Designing a minibinder against bacterial gluconokinase

The target is a bacterial gluconokinase: MSEPEAQETSRGPGPRVVVVMGVSGSGKSTVGACLAERLGWRFADGDDFHSAGDVARMRSGHALTDADRAPWLAAVAAWIGSRLAAGEGGVVACSALKRRYRDILRAGRPEVGLVYLEGSRALVAGRIAARRGHFMPASLLDSQFAALEEPEADESVLSVGIEEAPAAIVEAILDGLCLEPETLDR

The starting design is a helical minibinder of 66 residues: QKEKLKKAFAKDFLRLAKIALKNGDDEFTLQFLRAFLNNFFDEFGDDFVEFLYSIYDQARKKLERQ

The two are predicted to dock like this:
Amino acid sequence: MSEPEAQETSRGPGPRVVVVMGVSGSGKSTVGACLAERLGWRFADGDDFHSAGDVARMRSGHALTDADRAPWLAAVAAWIGSRLAAGEGGVVACSALKRRYRDILRAGRPEVGLVYLEGSRALVAGRIAARRGHFMPASLLDSQFAALEEPEADESVLSVGIEEAPAAIVEAILDGLCLEPETLDR
Amino acid sequence: QKEKLKKAFAKDFLRLAKIALKNGDDEFTLQFLRAFLNNFFDEFGDDFVEFLYSIYDQARKKLERQ
């Protein structure tokens, strides 16, 4: 007699911290901030963790090496750890383009969920143009896609296409990660 | 409160060190671990950071003997 306690879903344990990843221009900050607001969680933009020197280098079109990114990734990892240690939720926008970076941020913790905002180069380029009235240099966009190691099947990353409006993307994330929006009950 | 946070951060550091050591002992790994510890230095002080360094060093030596 098979045991009927085969519960088909794990109840309750959605992630406590969500990393919203993707190339520059995929909407990470917009989607991440909207998601955090829906959950009543704190939002952090990973770009704010770069040093001023590294920001200046990126603005001038120079690529950062892996070693250049180490302090940045450490700051993001520390922020994630602080939310978990406090028993509080969080959403962080972080490109996390390489698997090594994602392994570090997740650190084998099911409490950390990753969401990949997936979009074609053309779609991302069009979105960037709409936001600022100027096109991102093709070399910077190309370097983003060249650096991207798309999530593999064994990484447990939720992929969501960016064709829809941010609100629809956020609903897909909530559903895919089994997260419940904040209840405003007083 | 700070003791609960110290335990949580020690667990995080151990996890991160294990992942980093599996990927090799390279410049990225060393800069990452050092920078990670620096995020907590002012909050928890030298004794705690020194303790975390000792955990890393023991883990590193164990892997080098394999």

The site is mostly helical. Target residues Asp66 to Ala85 form an alanine-rich surface, beside a stretch where Ile104 and Ala107 lie among the charged Arg100, Asp103 and Arg109. The binder meets it with helices 1 and 2. Every structure and effect on binding here comes from computation, not experiment. Each step edits the parent, the best binder so far, and only edits that rank better are kept.

Step 1 makes Phe36Val and Asn39Asp in helix 2, and ranks far worse. In the parent, Phe36 rests on target Ala77 and Ala78, and Asn39 also meets Ala78. The variant has no reliable pose. A smaller side chain or a charge against these methyl groups could be responsible.

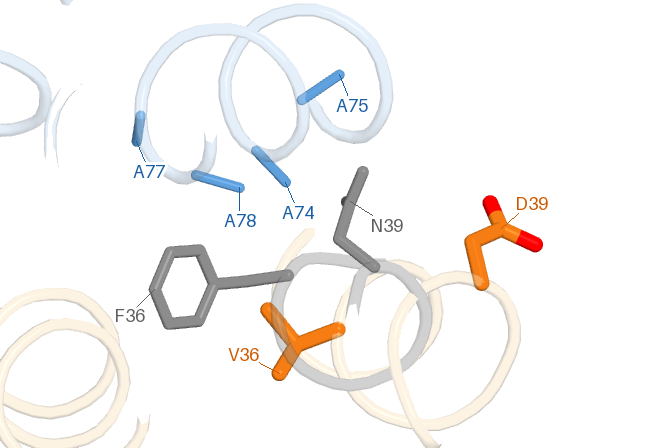
Phe36Val and Asn39Asp near target Ala77 and Ala78, with old side chains gray, new ones orange and target residues blue. In every panel, a dashed line is a polar contact in that particular model; the text follows the consensus of the predictions, so the two can differ.

Step 2, Arg15Asp in helix 1, has a strongly negative predicted effect. Arg15 lies against target Ala107 and Arg109, whereas the variant cannot be placed with confidence. Aspartate might seem a good partner for a target arginine, but it probably lacks the reach to replace that packing.

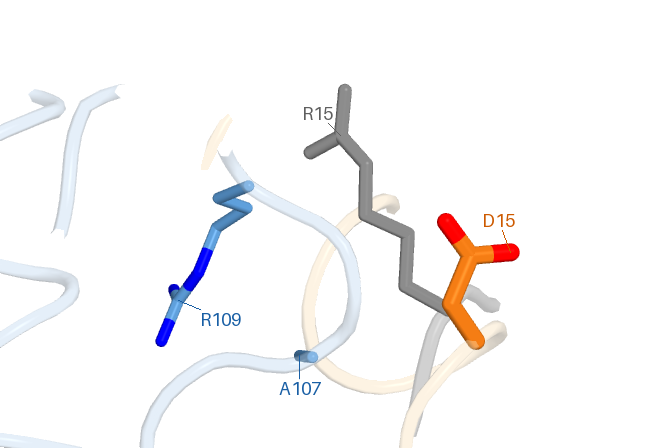
Arg15Asp beside target Ala107 and Arg109.

Step 3 combines Leu16Gly, Ile19Leu and Asn23Phe in helix 1 with Phe32Tyr in helix 2, and predicted affinity decreases sharply. The parent's Leu16, Ile19 and Phe32 converge on target Ile104, while its Asn23 meets target Arg100. No dependable pose remains, perhaps because that hydrophobic cluster is disrupted.

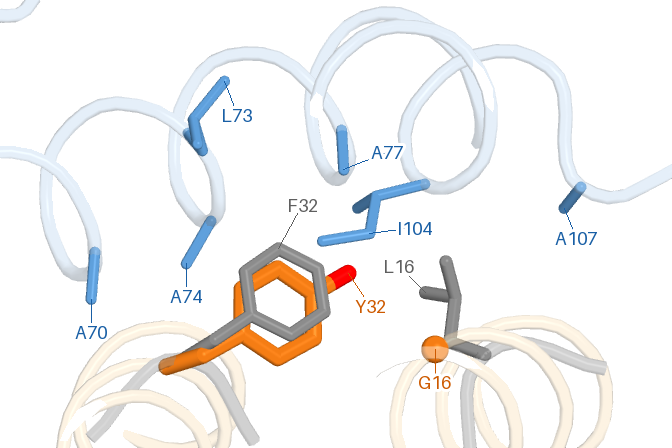
Phe32Tyr and Leu16Gly around target Leu73, Ala77 and Ile104.

Step 4 tries Phe36His, which ranks worse. The phenyl ring's contact with target Ala77 and Ala78 gives way to an uncertain pose. A smaller, more polar ring probably suits these alanines less well.

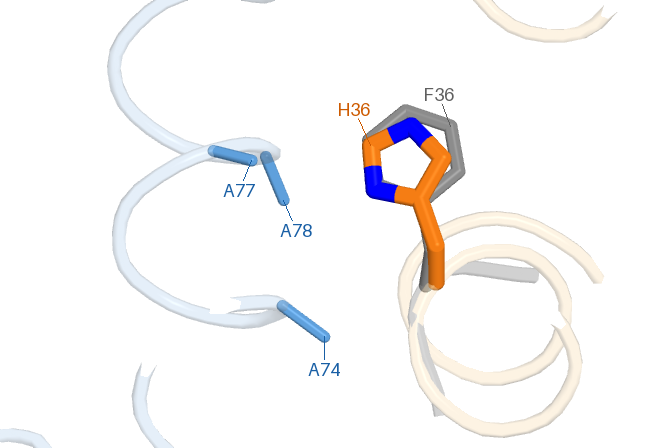
Phe36His near target Ala74, Ala77 and Ala78.

Step 5 makes Phe28Leu, Phe32Ala, Asn39Leu and Phe40Ser along helix 2, and ranks far worse. The parent's Phe28 and Phe32 both touch target Leu73 and Ile104, and its Asn39 and Phe40 touch target Ala78. The variant's placement is unclear. Removing three rings plausibly strips away too much nonpolar surface.

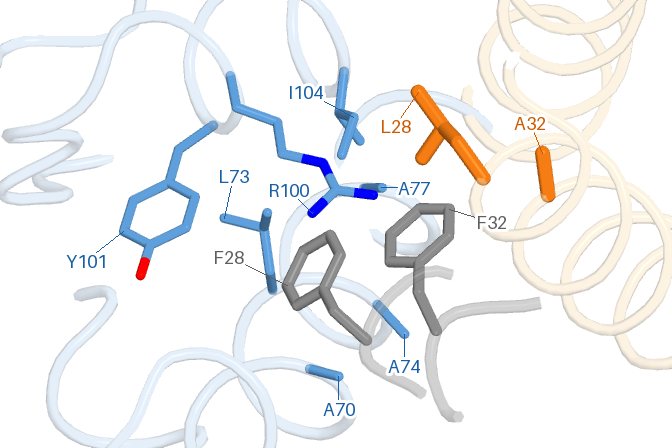
Phe28Leu and Phe32Ala, overlaid on the parent's pose, near target Leu73 and Ile104.

Step 6 pairs Phe9Ser in helix 1 with Phe28Glu, and the predicted effect is strongly negative. Binder Phe9 has no steady contact here, but Phe28 sits among target Asp66, Ala70, Leu73, Arg100 and Ile104. Burying a carboxylate there could be costly, though no trustworthy pose shows it.

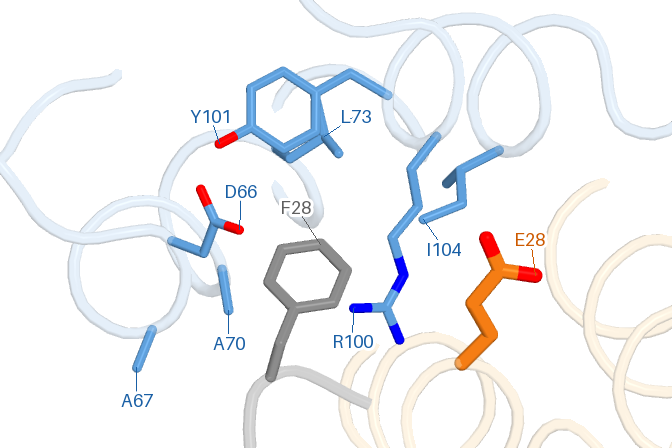
Phe28Glu, overlaid on the parent's pose, among target Asp66, Leu73 and Ile104.

Step 7, Phe36Tyr, leaves predicted affinity about the same and is not kept. Tyrosine covers target Ala77 and Ala78 just as phenylalanine does. Together with the histidine result, this suggests that the position favors a six-membered aromatic ring and tolerates a hydroxyl.

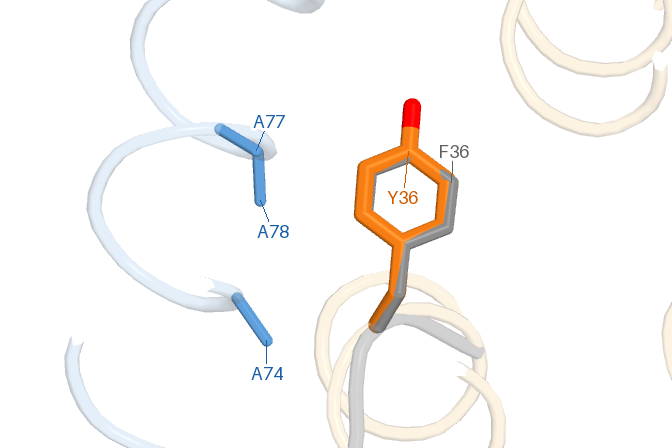
Phe36Tyr beside target Ala77 and Ala78.

Step 8 makes Asp26Ser near the start of helix 2, and ranks worse. Asp26 only grazes target Arg100, and the variant has no settled pose, so contacts explain little. Longer-range attraction to that arginine may matter.

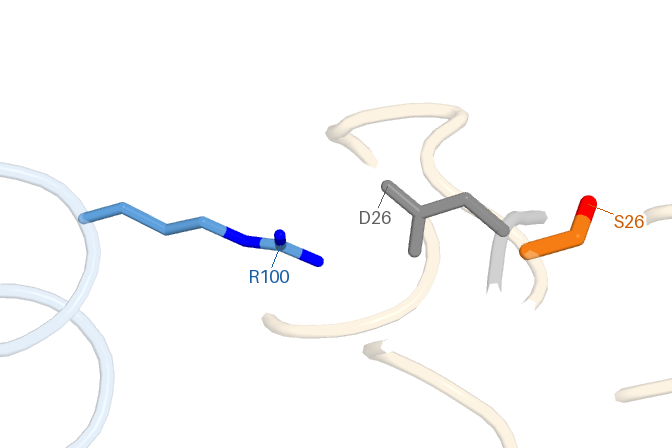
Asp26Ser near target Arg100.

With step 9, Ala59Leu in helix 3, predicted affinity decreases greatly. Ala59 makes no steady target contact, and the variant cannot be placed reliably. Contacts offer no explanation, although leucine might crowd the binder's own fold.

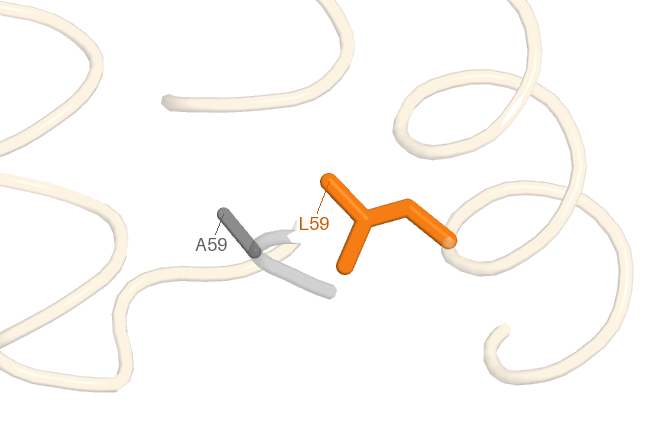
Ala59Leu, overlaid on the parent's pose, with no target residue close enough to draw.

Step 10, Asp12Ile in helix 1, ranks far worse. Asp12 forms a salt bridge with target Arg109, which isoleucine cannot do, and the pose becomes uncertain. Losing the bridge with nothing to compensate may be the cost, or the beta-branched side chain may fit the helix poorly.

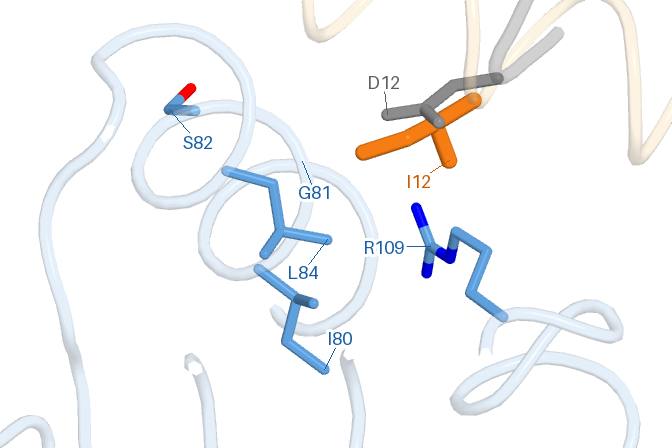
Asp12Ile, overlaid on the parent's pose, near target Gly81 and Arg109.

Step 11 makes Gly24Phe in the loop between helices 1 and 2, and ranks far better. Glycine scarcely reaches target Arg100, whereas the ring lies against Arg100, Tyr101 and Ile104. It probably helps by burying aromatic and aliphatic surface that glycine leaves open. Nearby, binder Phe32 gains target Ala70, and binder Phe28 loses target Arg100. This variant becomes the parent.

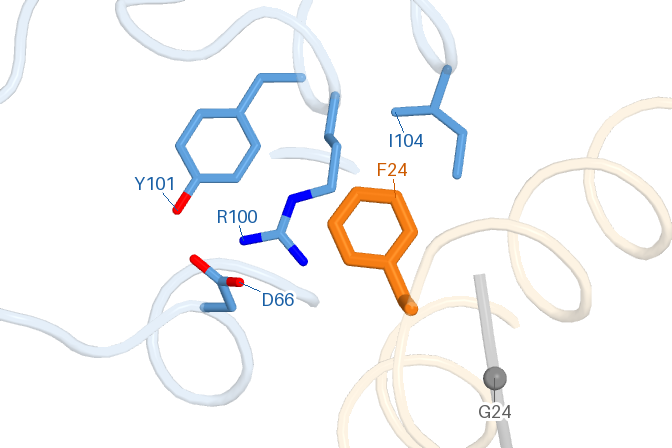
Gly24Phe, with the old binder overlaid on the new pose, beside target Arg100, Tyr101 and Ile104.

Step 12 brings Phe28Tyr, Gln31Glu, Ala35Leu and Phe36Leu to helix 2, with a strongly negative predicted effect. In the parent, Phe28 nestles by target Asp66 and Leu73, Gln31 brushes target Pro71, Ala35 sits against that proline, and Phe36 covers target Ala77 and Ala78. No reliable pose survives. Added polarity or altered bulk could spoil this close fit, but no single edit can be blamed.

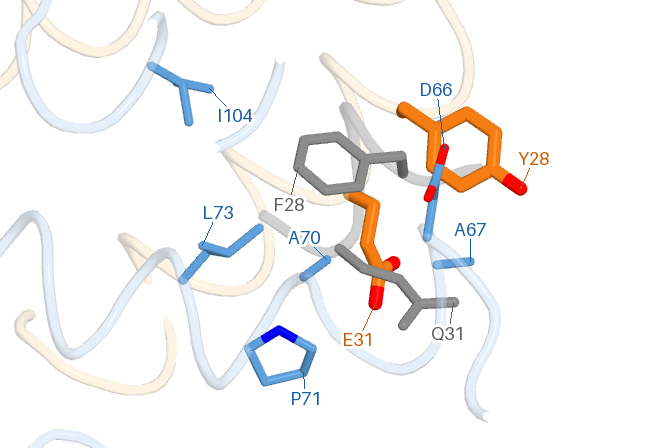
Phe28Tyr and Gln31Glu, overlaid on the parent's pose, near target Asp66, Ala70 and Pro71.

Step 13 makes Arg15Lys, Asn23Gly, Phe36Gln and Phe40Tyr, and predicted affinity decreases steeply. Lys15 only skims target Ala107 and Arg109, where arginine packs, and Gly23 loses the backbone hydrogen bond to target Arg100. Gln36 trades target Ala77 and Ala78 for Ala74, while Tyr40 loses touch with target Ala78. The loosening on both helices probably adds up.

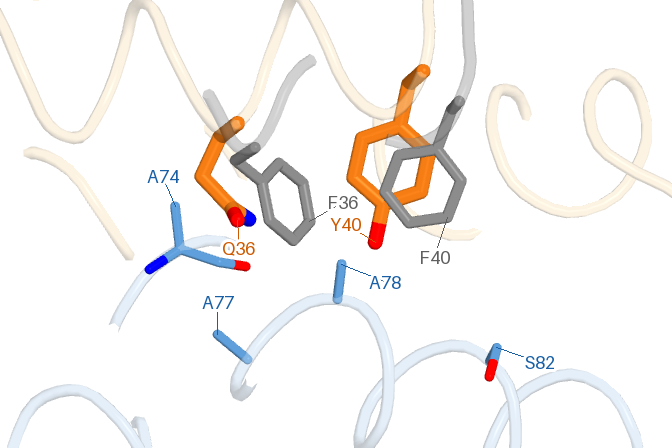
Phe36Gln and Phe40Tyr near target Ala74, Ala77 and Ala78.

Step 14, Asn23Glu at the end of helix 1, ranks level with the parent, which stays. The backbone hydrogen bond to target Arg100 gives way to packing against Arg100 and Asp103. Repulsion from that aspartate may cancel any gain from the extra contact.

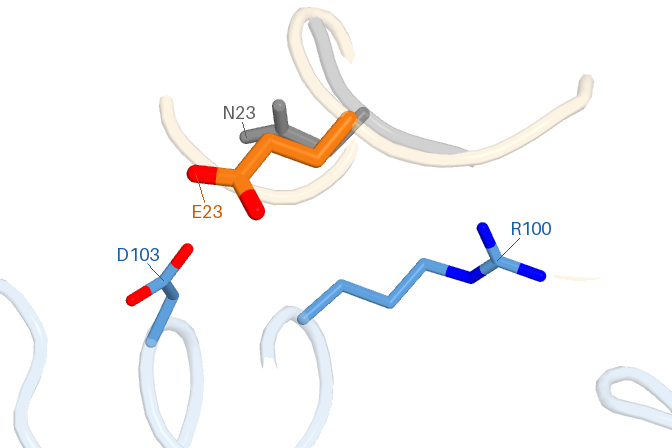
Asn23Glu beside target Arg100 and Asp103.

Step 15 combines Ala8Phe, Lys11Asp and Asp12Leu in helix 1 with Phe40Met, and the predicted effect is positive. Where Ala8 touches only target Ala85, Phe8 spans target Gly81, Leu84 and Ala85. Leu12 gives up the salt bridge and merely brushes target Gly81 and Arg109. Met40 loses target Ala78, and Asp11, like the lysine before it, has no steady contact. Meanwhile, binder Phe9 gains target Gly81, and binder Arg15 leaves target Arg109 and hydrogen-bonds to the backbone of target Ala107. The new contacts may offset the lost bridge, unlike in step 10, but no edit is isolated. All four carry forward.

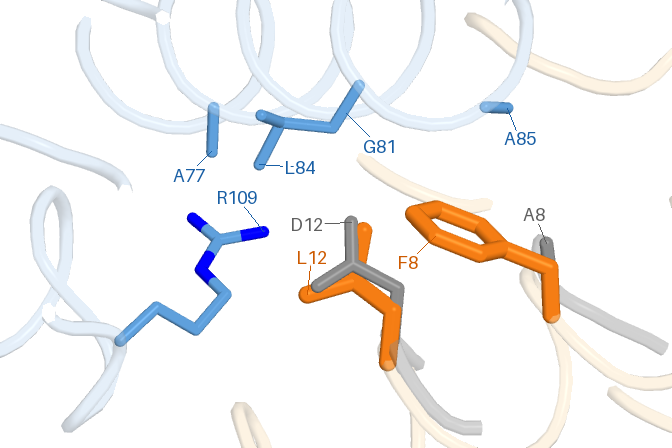
Ala8Phe and Asp12Leu near target Gly81, Leu84, Ala85 and Arg109.

Step 16 makes Leu5Arg in helix 1 and Asn39His in helix 2, and predicted affinity increases. Binder position 5 hardly touches target Ala85 before or after, while His39 keeps target Ala78 and adds Ala75. Target Arg109 now meets binder Phe8 and forms a salt bridge with binder Asp11, and binder Arg15 gains a hydrogen bond to the backbone of target Gly108. Both the ring's wider coverage and these indirect gains may contribute. The two edits join the parent.

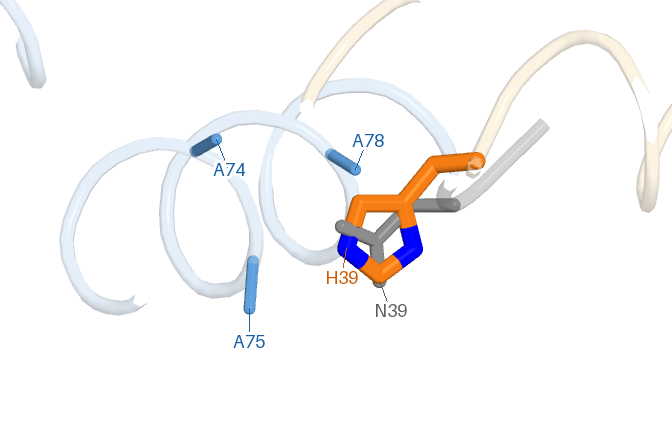
Asn39His beside target Ala74, Ala75 and Ala78.

Step 17, with Phe9Asp, Ile19Met, Glu27Ile and Phe28Met, ranks far worse. The parent's Phe9 now covers target Gly81, Ser82 and Ala85, and its Ile19 meets target Asp103, Ile104 and Ala107. Its Glu27 and Phe28 share target Ala67. The variant has no dependable pose, plausibly because two interface rings give way to a charge and a flexible chain.

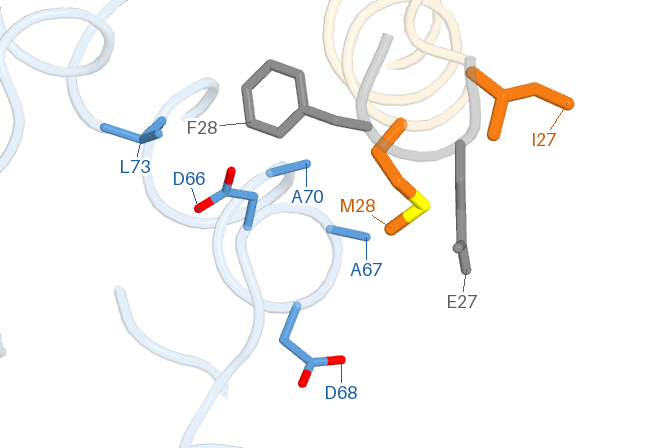
Phe28Met and Glu27Ile, overlaid on the parent's pose, near target Asp66, Ala67 and Leu73.

Step 18 pairs Phe9Arg with Phe24Leu, and the predicted effect is strongly negative. The edits remove one ring from target Gly81, Ser82 and Ala85 and another from target Asp66, Arg100, Tyr101 and Ile104, leaving the pose uncertain. Arginine may suit its uncharged patch poorly, and leucine may cover too little.

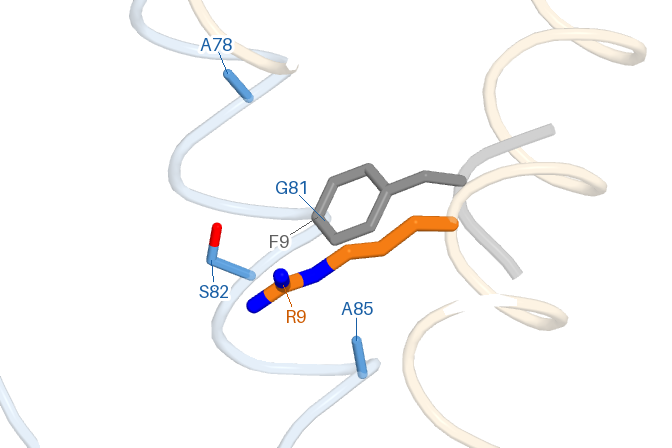
Phe9Arg near target Gly81, Ser82 and Ala85.

The best design comes from step 16 and ranks far better than the start, with a confidently predicted interface. It carries Leu5Arg, Ala8Phe, Lys11Asp, Asp12Leu, Gly24Phe, Asn39His and Phe40Met.

Its sequence is: QKEKRKKFFADLFLRLAKIALKNFDDEFTLQFLRAFLNHMFDEFGDDFVEFLYSIYDQARKKLERQ

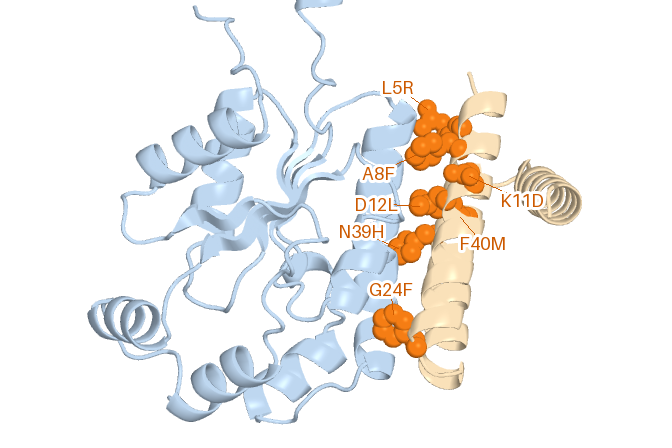
The final complex, with the target pale blue, the binder pale orange and side chains that differ from the start as orange spheres.

The predictions favor a binder that spreads aromatic rings over this target's small side chains and hydrophobic patches. The clearest case is binder Phe24, against target Arg100, Tyr101 and Ile104. On helix 2, the favored design has Phe28 and Phe32 around target Ala70 and Leu73, a small Ala35 against target Pro71, and Phe36 and His39 over target Ala78. Tyrosine does about as well at binder position 36. On helix 1, Phe8 and Phe9 cover target Gly81 and Ala85, while the aliphatic Leu16 and Ile19 meet target Ile104. Of these binder positions, only 24 and 36 are tested alone.

Among polar groups, the predictions favor a long Arg15 reaching the target backbone at Ala107 and Gly108, an acidic partner for target Arg109 (finally binder Asp11), and keeping binder Asp26. They generally disfavor shrinking the interface rings or replacing them with charges, with binder Phe40 a replaceable exception. They also argue against leucine at binder position 59, even though it lies away from the target.